Side-chain changes in a nanobody designed against dynactin subunit 5

The target, dynactin subunit 5: MELGELLYNKSEYIETASGNKVSRQSVLCGSQNIVLNGKTIVMNDCIIRGDLANVRVGRHCVVKSRSVIRPPFKKFSKGVAFFPLHIGDHVFIEEDCVVNAAQIGSYVHVGKNCVIGRRCVLKDCCKILDNTVLPPETVVPPFTVFSGCPGNLGC

The starting nanobody: QVQLVESGGGLVQAGGSLRLSCAASGFTFTIVGMGWYRQAPGKEREFVAAILWVDGTTYYADSVKGRFTISRDNAKNTVYLQMNSLKPEDTAVYYCAVTLQDRRVPGRLEFYWGQGTQVTVSS

Folding the sequences together gives this model.
Amino acid sequence: MELGELLYNKSEYIETASGNKVSRQSVLCGSQNIVLNGKTIVMNDCIIRGDLANVRVGRHCVVKSRSVIRPPFKKFSKGVAFFPLHIGDHVFIEEDCVVNAAQIGSYVHVGKNCVIGRRCVLKDCCKILDNTVLPPETVVPPFTVFSGCPGNLGC
Amino acid sequence: QVQLVESGGGLVQAGGSLRLSCAASGFTFTIVGMGWYRQAPGKEREFVAAILWVDGTTYYADSVKGRFTISRDNAKNTVYLQMNSLKPEDTAVYYCAVTLQDRRVPGRLEFYWGQGTQVTVSS
């Protein structure tokens, strides 16, 4: 859902020079490490953890309310490293998601209440159905509908 | 009613070629992409190839890279799959798929499938 020019929301949003609309009620941790490429909407109560690693979000994306964008980690014998989180263009992330992916392509639709596990890769044009939990390191192929069990087509 | 009309399947000897086509119609939504999946007997449906409508970016499964080429005709809402150097393991029902985006609800994707066309590669 875009905010639409017909809805009252201007006082609740910060508009950037590139046309992004960011809710004043969202929390952008480490904002210097967060790049929104333009015309992207971040709705209320979202959390973006740029303090953990770089977060890049493309153009024309929507991050709906209460969703969390959190760069993933990987444990090594001598510590923990956080990986950058990259989101392409035209990505639609519905409410109440936790996105811990390494990469999301373009034209991706993540349904409500999804958990996208650590270092998942969502290829272009995939759709993750509501209430899906992707295990860590899942790769969703392009043009795939994916749900709570592994597979190319909805389960 | 979204309709996908597949054609071009058939029987071919190993090493041969086939060209599949699929035309999409019956919608007012914007095409995001079109592609092909296949399902061999007793196996799960697997991704083969896809093409993004806006810029023609192509995607291929590793098993078909270098042998299959996907292309499109935007004016006809049609996708093609040129299959060269066919192997018996390519034998499957090939399904066309289209991804549509409703202009009135941006971001929401809808997936539609065709009925499939049989490809049989004999050795």

Residues are numbered sequentially along each chain, not by an antibody scheme. Every structure and binding effect here comes from computation rather than measurement.

The site spans several target strands and their neighboring loops. Target Phe143 is surrounded by binder Tyr37 from the framework, Ala50 and Tyr59 from CDR2, and Phe111 from CDR3, while binder Phe47 rests on the adjacent target Pro142. In CDR1, binder Val32 meets target Tyr107. The backbone of binder Leu109 hydrogen-bonds to target His109 and Lys127. Each step modifies the working design, the best one so far, which is initially the starting nanobody.

The first step is Y59N+T99M. Carrying both changes, the modelled complex appears about as stable as that of the working design. Binder Tyr59 hydrogen-bonds to target Asp124 and lies against Asp124, Pro142 and Phe143, whereas the smaller Asn59 keeps only the Pro142 contact. In CDR3, Met99 presses against target Phe143, which Thr99 only grazes. Binder Ala97 also gains contact with that ring, while binder Phe111 loses target Cys126 and Lys127. Gains and losses may cancel, and neither change is kept.

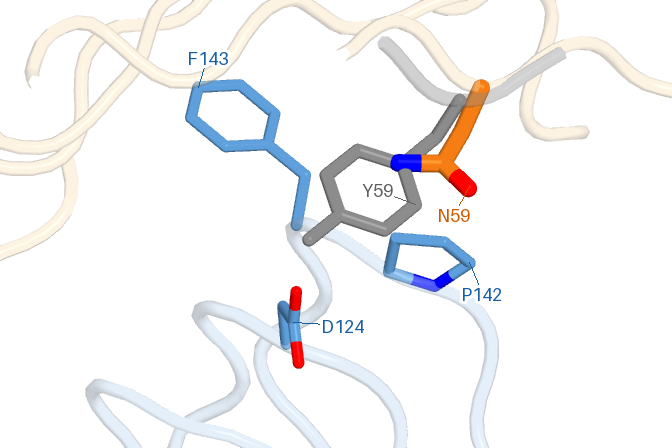
Y59N beside target Asp124, Pro142 and Phe143, with the old side chain gray, the new one orange and target residues blue. These views use one predicted model apiece and draw its polar contacts as dashes; the text follows the consensus of the predictions, so the two can differ.

Within the binder, L52W+F111D greatly decreases predicted affinity, and the variant cannot be placed reliably on the target. In the working design, CDR2 Leu52 lightly brushes target Tyr107, Cys125 and Phe143, and binder Phe111 lies against target Cys126, Lys127, Phe143 and Val145. Aspartate would bring a charge into largely nonpolar surroundings, and tryptophan may be too bulky. Either could be responsible, and both are dropped.

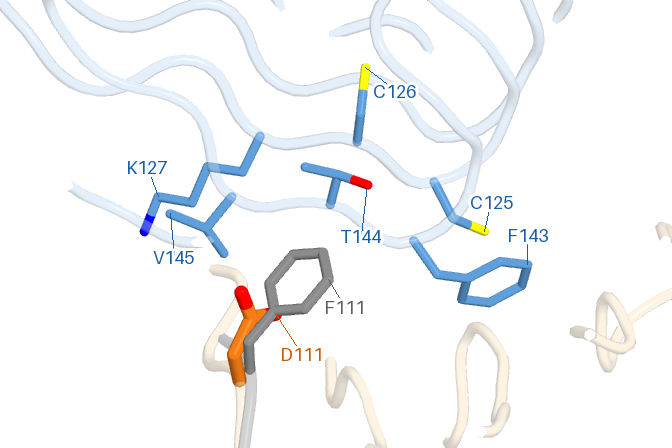
F111D laid onto the earlier design's pose, with target Cys126, Lys127, Phe143 and Val145.

It would seem that P106Y+G107F leaves predicted affinity lower. In CDR3, binder Pro106 touches target Glu2, and Gly107 skims target Phe92 and His109. The variant has no dependable bound structure. Proline restricts a backbone and glycine permits unusual turns, so replacing both with aromatic residues may reshape the loop. The pair is set aside.

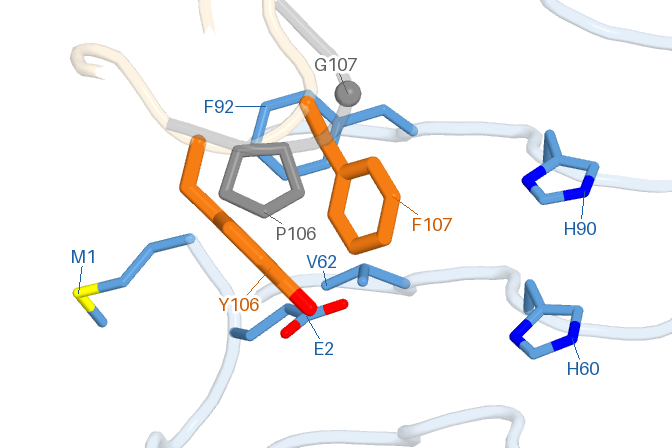
P106Y+G107F laid onto the earlier design's pose, with target Glu2, His60, Val62, His90 and Phe92.

Carrying R108Y, the modelled complex appears far less stable than that of the working design. Binder Arg108, in CDR3, lies along target His109, but with tyrosine the binding arrangement becomes uncertain. The site may need arginine's positive charge or its long, flexible reach, and tyrosine offers neither. Arg108 stays.

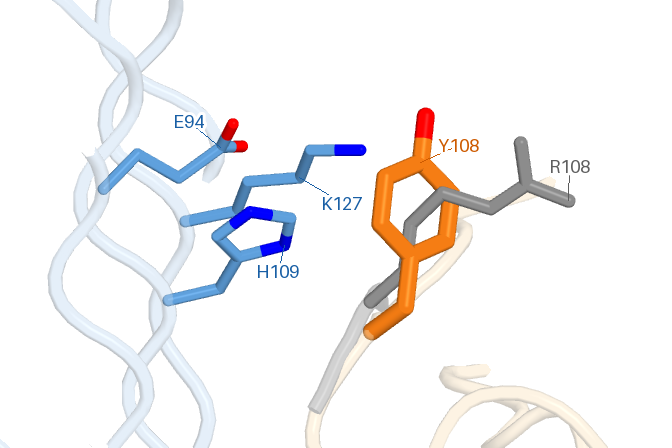
R108Y with target Glu94, His109 and Lys127.

The P106R change does not appreciably alter the binder's predicted affinity. The proline's contact with target Glu2 gives way to glancing contacts with target Lys39, Ile41, His60 and Phe92. This suggests that neither the proline ring nor its contact is essential, but arginine brings no clear benefit and is not adopted.

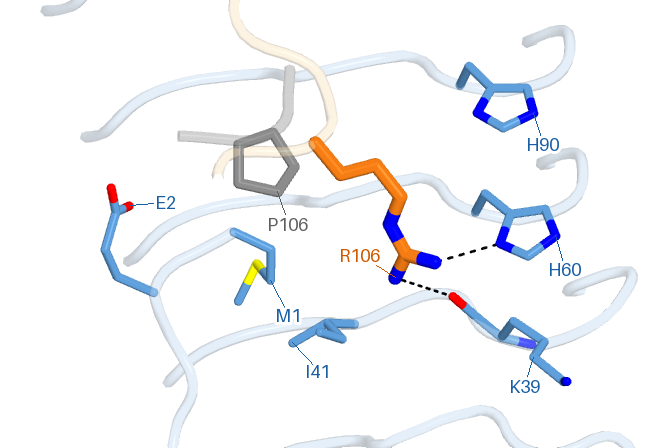
P106R with target Glu2, Lys39, Ile41 and His60.

On its own, P106Y seems to leave computed affinity where it was. Binder Tyr106 settles against target His60 and Val62, while binder Tyr37 loses its hydrogen bond to the backbone of target Thr144. The change is not kept, but it helps interpret P106Y+G107F: that loss probably comes from G107F, alone or in combination with the tyrosine.

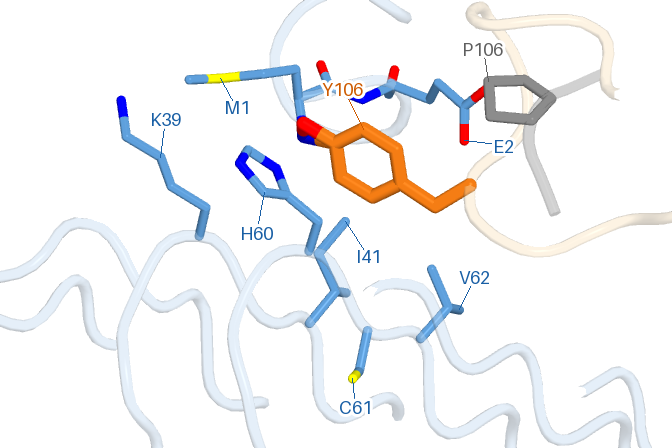
P106Y with target Glu2, His60 and Val62.

With G107R, the predicted complex is much less stable than that of the working design. Binder Gly107 has only faint contact with target Phe92 and His109, and no trustworthy placement emerges for the arginine variant. A long, charged side chain may be hard to accommodate where the loop passes the target. The glycine remains.

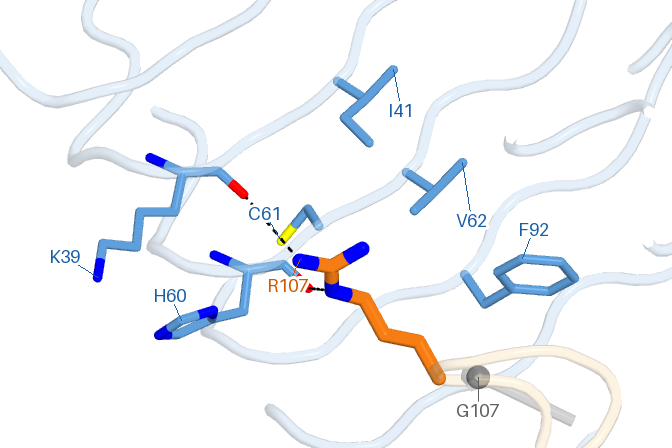
G107R with target Lys39, His60, Val62 and Phe92.

At the same binder position, G107N makes little difference to predicted affinity. Asn107 hydrogen-bonds to the backbone of target His60 and Val91 and nestles against target His90, Val91 and Phe92. Glycine is therefore replaceable, and the trouble with arginine and phenylalanine may be their size. The added contacts bring no net gain, perhaps because an amide must give up bonds to water to make them. The working design is unchanged.

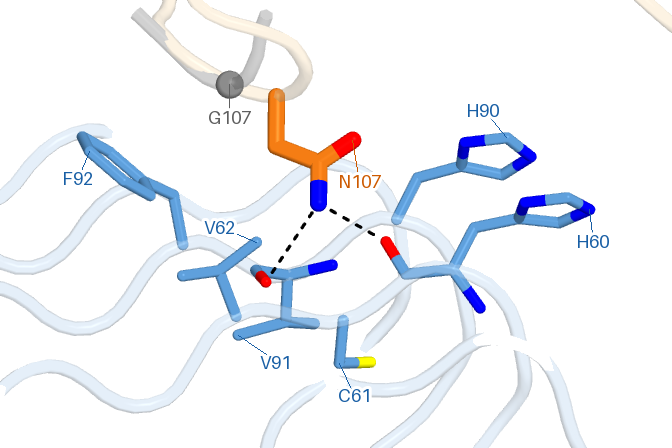
G107N with target His60, His90, Val91 and Phe92.

It would seem that R108L leaves expected affinity far lower, so it is discarded. Leucine could in principle cover part of target His109, as binder Arg108 does, yet the variant finds no convincing position on the target. With aromatic and aliphatic replacements both faring poorly, hydrophobic surface alone looks insufficient here.

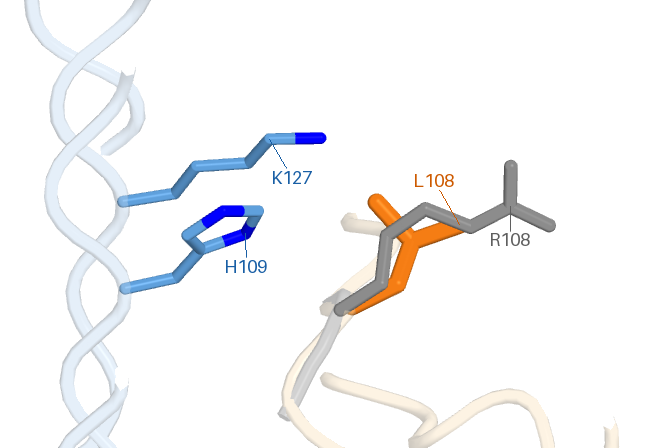
R108L with target His109 and Lys127.

Carrying V54I, the modelled complex appears as stable as that of the working design. At this CDR2 position, valine and the slightly larger isoleucine both merely graze target Tyr107. Elsewhere, binder Tyr59 loses contact with target Phe143. The extra carbon apparently finds little to do, and the change is not retained at this step.

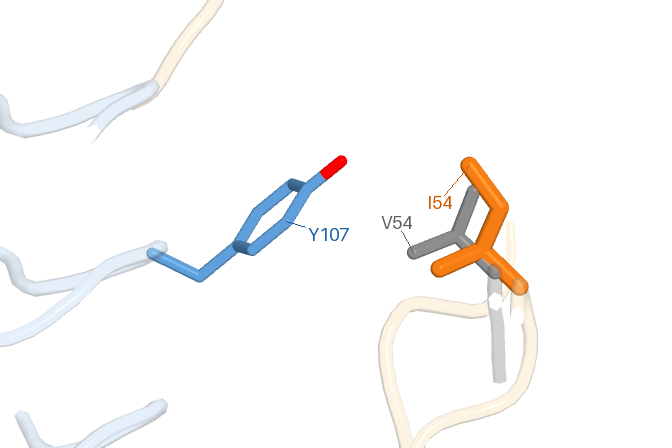
V54I with target Tyr107.

Within the binder, L52N sharply decreases predicted affinity and leaves the bound geometry in doubt. Leu52 touches target Tyr107, Cys125 and Phe143 only lightly, so its contacts alone do not explain such a large loss. Asparagine is similar in size but polar, which suggests that leucine helps exclude water from this patch or supports the shape of CDR2. The tryptophan tried earlier is nonpolar too, but it is much larger and comes paired with F111D. Leu52 stays.

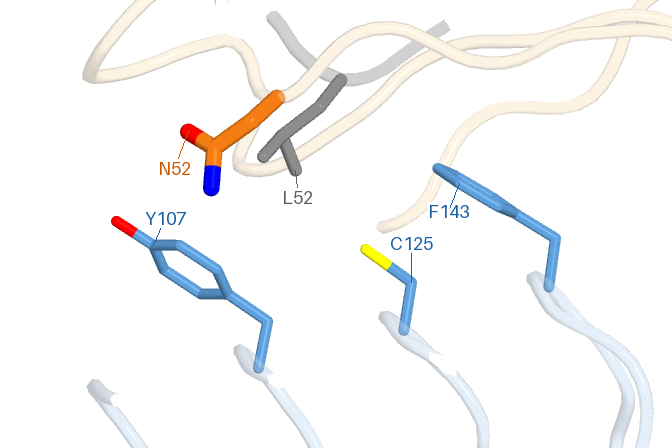
L52N with target Tyr107, Cys125 and Phe143.

Y59Q appears to leave computed affinity much lower, with no reliable structure for the complex. Glutamine cannot reproduce the flat ring that binder Tyr59 lays across target Asp124, Pro142 and Phe143, and it may miss the hydrogen bond to Asp124. Yet Y59N+T99M also removes the ring, without a net penalty. Met99 may compensate there, or asparagine may fit where glutamine does not. The tyrosine is retained.

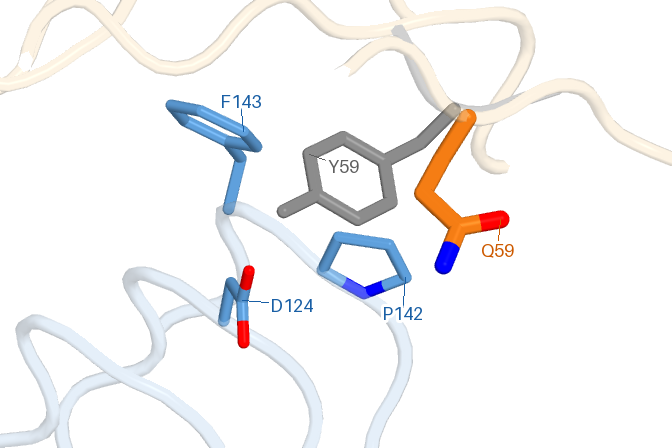
Y59Q laid onto the earlier design's pose, with target Asp124, Pro142 and Phe143.

Carrying G33A, the modelled complex appears more stable than that of the working design. Binder Gly33, in CDR1, scarcely reaches target Phe143, whereas the alanine methyl group sits against both Phe143 and target Cys125. Binder Phe47 and Ala97 also gain contact with Phe143, although binder Tyr59 loses it and binder Phe111 loses target Cys126. The methyl plausibly fills a small gap beside the aromatic ring, and it may also steady the backbone. G33A enters the working design.

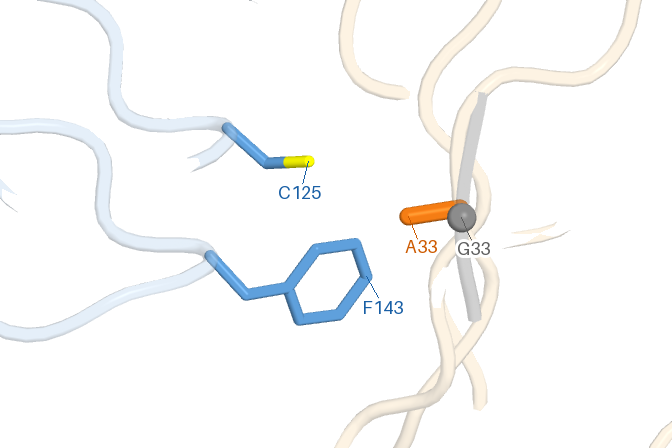
G33A with target Cys125 and Phe143.

Added to that binder, R104Y increases its predicted affinity. Neither arginine nor tyrosine at this CDR3 position touches the target consistently, and binder Ala33 loses its contact with target Cys125, so the contacts do not explain the gain. An effect on loop shape or overall charge is possible. The working design now carries G33A+R104Y.

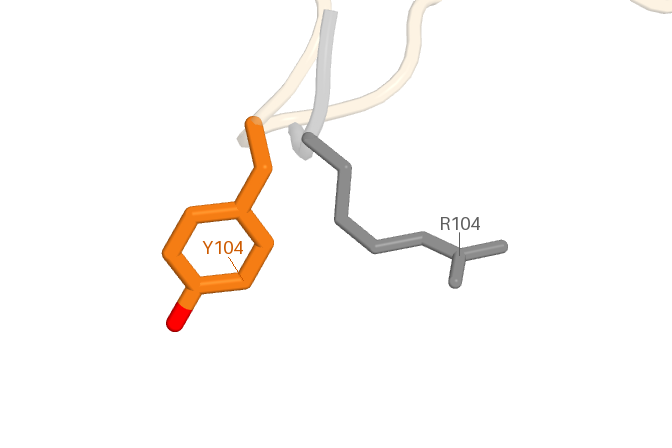
R104Y, with no target residue close enough to be drawn.

It would seem that V54I+T99S leaves predicted affinity higher. Binder residue 54 still only skims target Tyr107, and binder residue 99 only skims target Phe143, so the contacts offer no clear cause. Serine keeps threonine's hydroxyl but lacks its methyl, which might ease crowding near the ring. The neutral result for V54I alone points toward T99S, but that comparison lacks G33A and R104Y, so the credit stays with the pair. Both changes are carried forward.

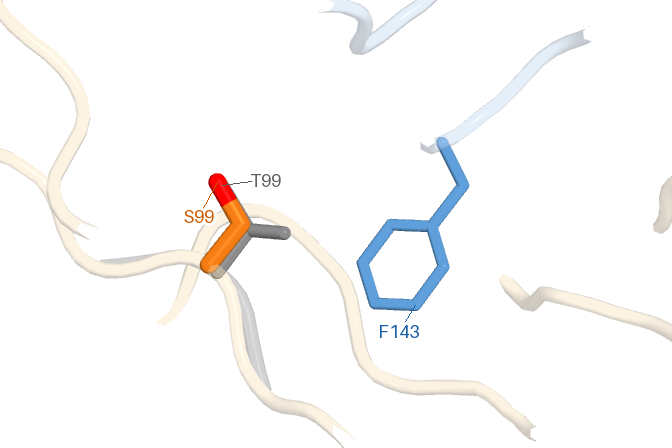
T99S with target Phe143.

The best design overall carries G33A+V54I+T99S+R104Y. It is predicted to bind far better than the starting nanobody, and its interface is modelled with confidence.

Its sequence: QVQLVESGGGLVQAGGSLRLSCAASGFTFTIVAMGWYRQAPGKEREFVAAILWIDGTTYYADSVKGRFTISRDNAKNTVYLQMNSLKPEDTAVYYCAVSLQDRYVPGRLEFYWGQGTQVTVSS

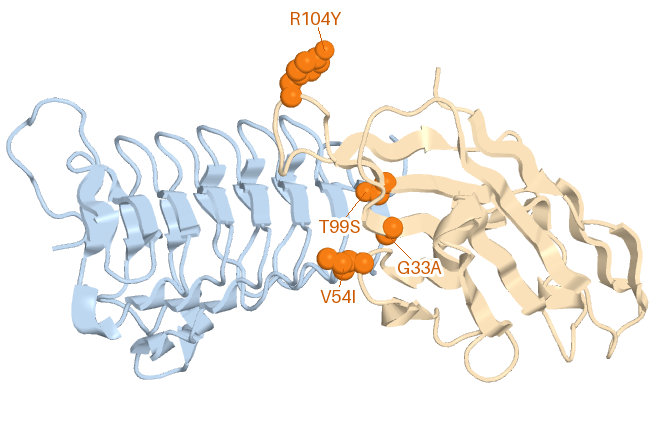
The whole final complex, with the target pale blue, the binder pale orange and the side chains that differ from the start as orange spheres.

Taken together, the predictions favor a close, mostly nonpolar enclosure for target Phe143. The binder builds it from small alanines at 33, 50 and 97 and the aromatic rings of Tyr37, Phe47 and Phe111, with Tyr37 also hydrogen-bonding to target Thr144 and the Phe143 backbone. Beside it, binder Val32 and Leu52 present aliphatic surfaces to target Tyr107, and binder Tyr59 covers target Pro142 while hydrogen-bonding to target Asp124.

Along CDR3, the favored design keeps the backbone hydrogen bonds from binder Leu109 to target His109 and Lys127, and it rests binder Val105 on target Phe92. Arginine is preferred at binder position 108. In the final model it lies against target Phe92 and His109 and forms a salt bridge with target Glu94, despite the nearby positive charges of target Lys64 and Lys112. That pairing may explain why uncharged replacements fare poorly. The predictions also favor Tyr104, and Ile54 together with Ser99, in the binder, though without an evident basis in contacts.

Binder position 106 tolerates both arginine and tyrosine. The changes to avoid, by these predictions, are a bulky residue at 107, tyrosine or leucine at 108, polar asparagine at 52, glutamine at 59, and tryptophan at 52 combined with aspartate at 111.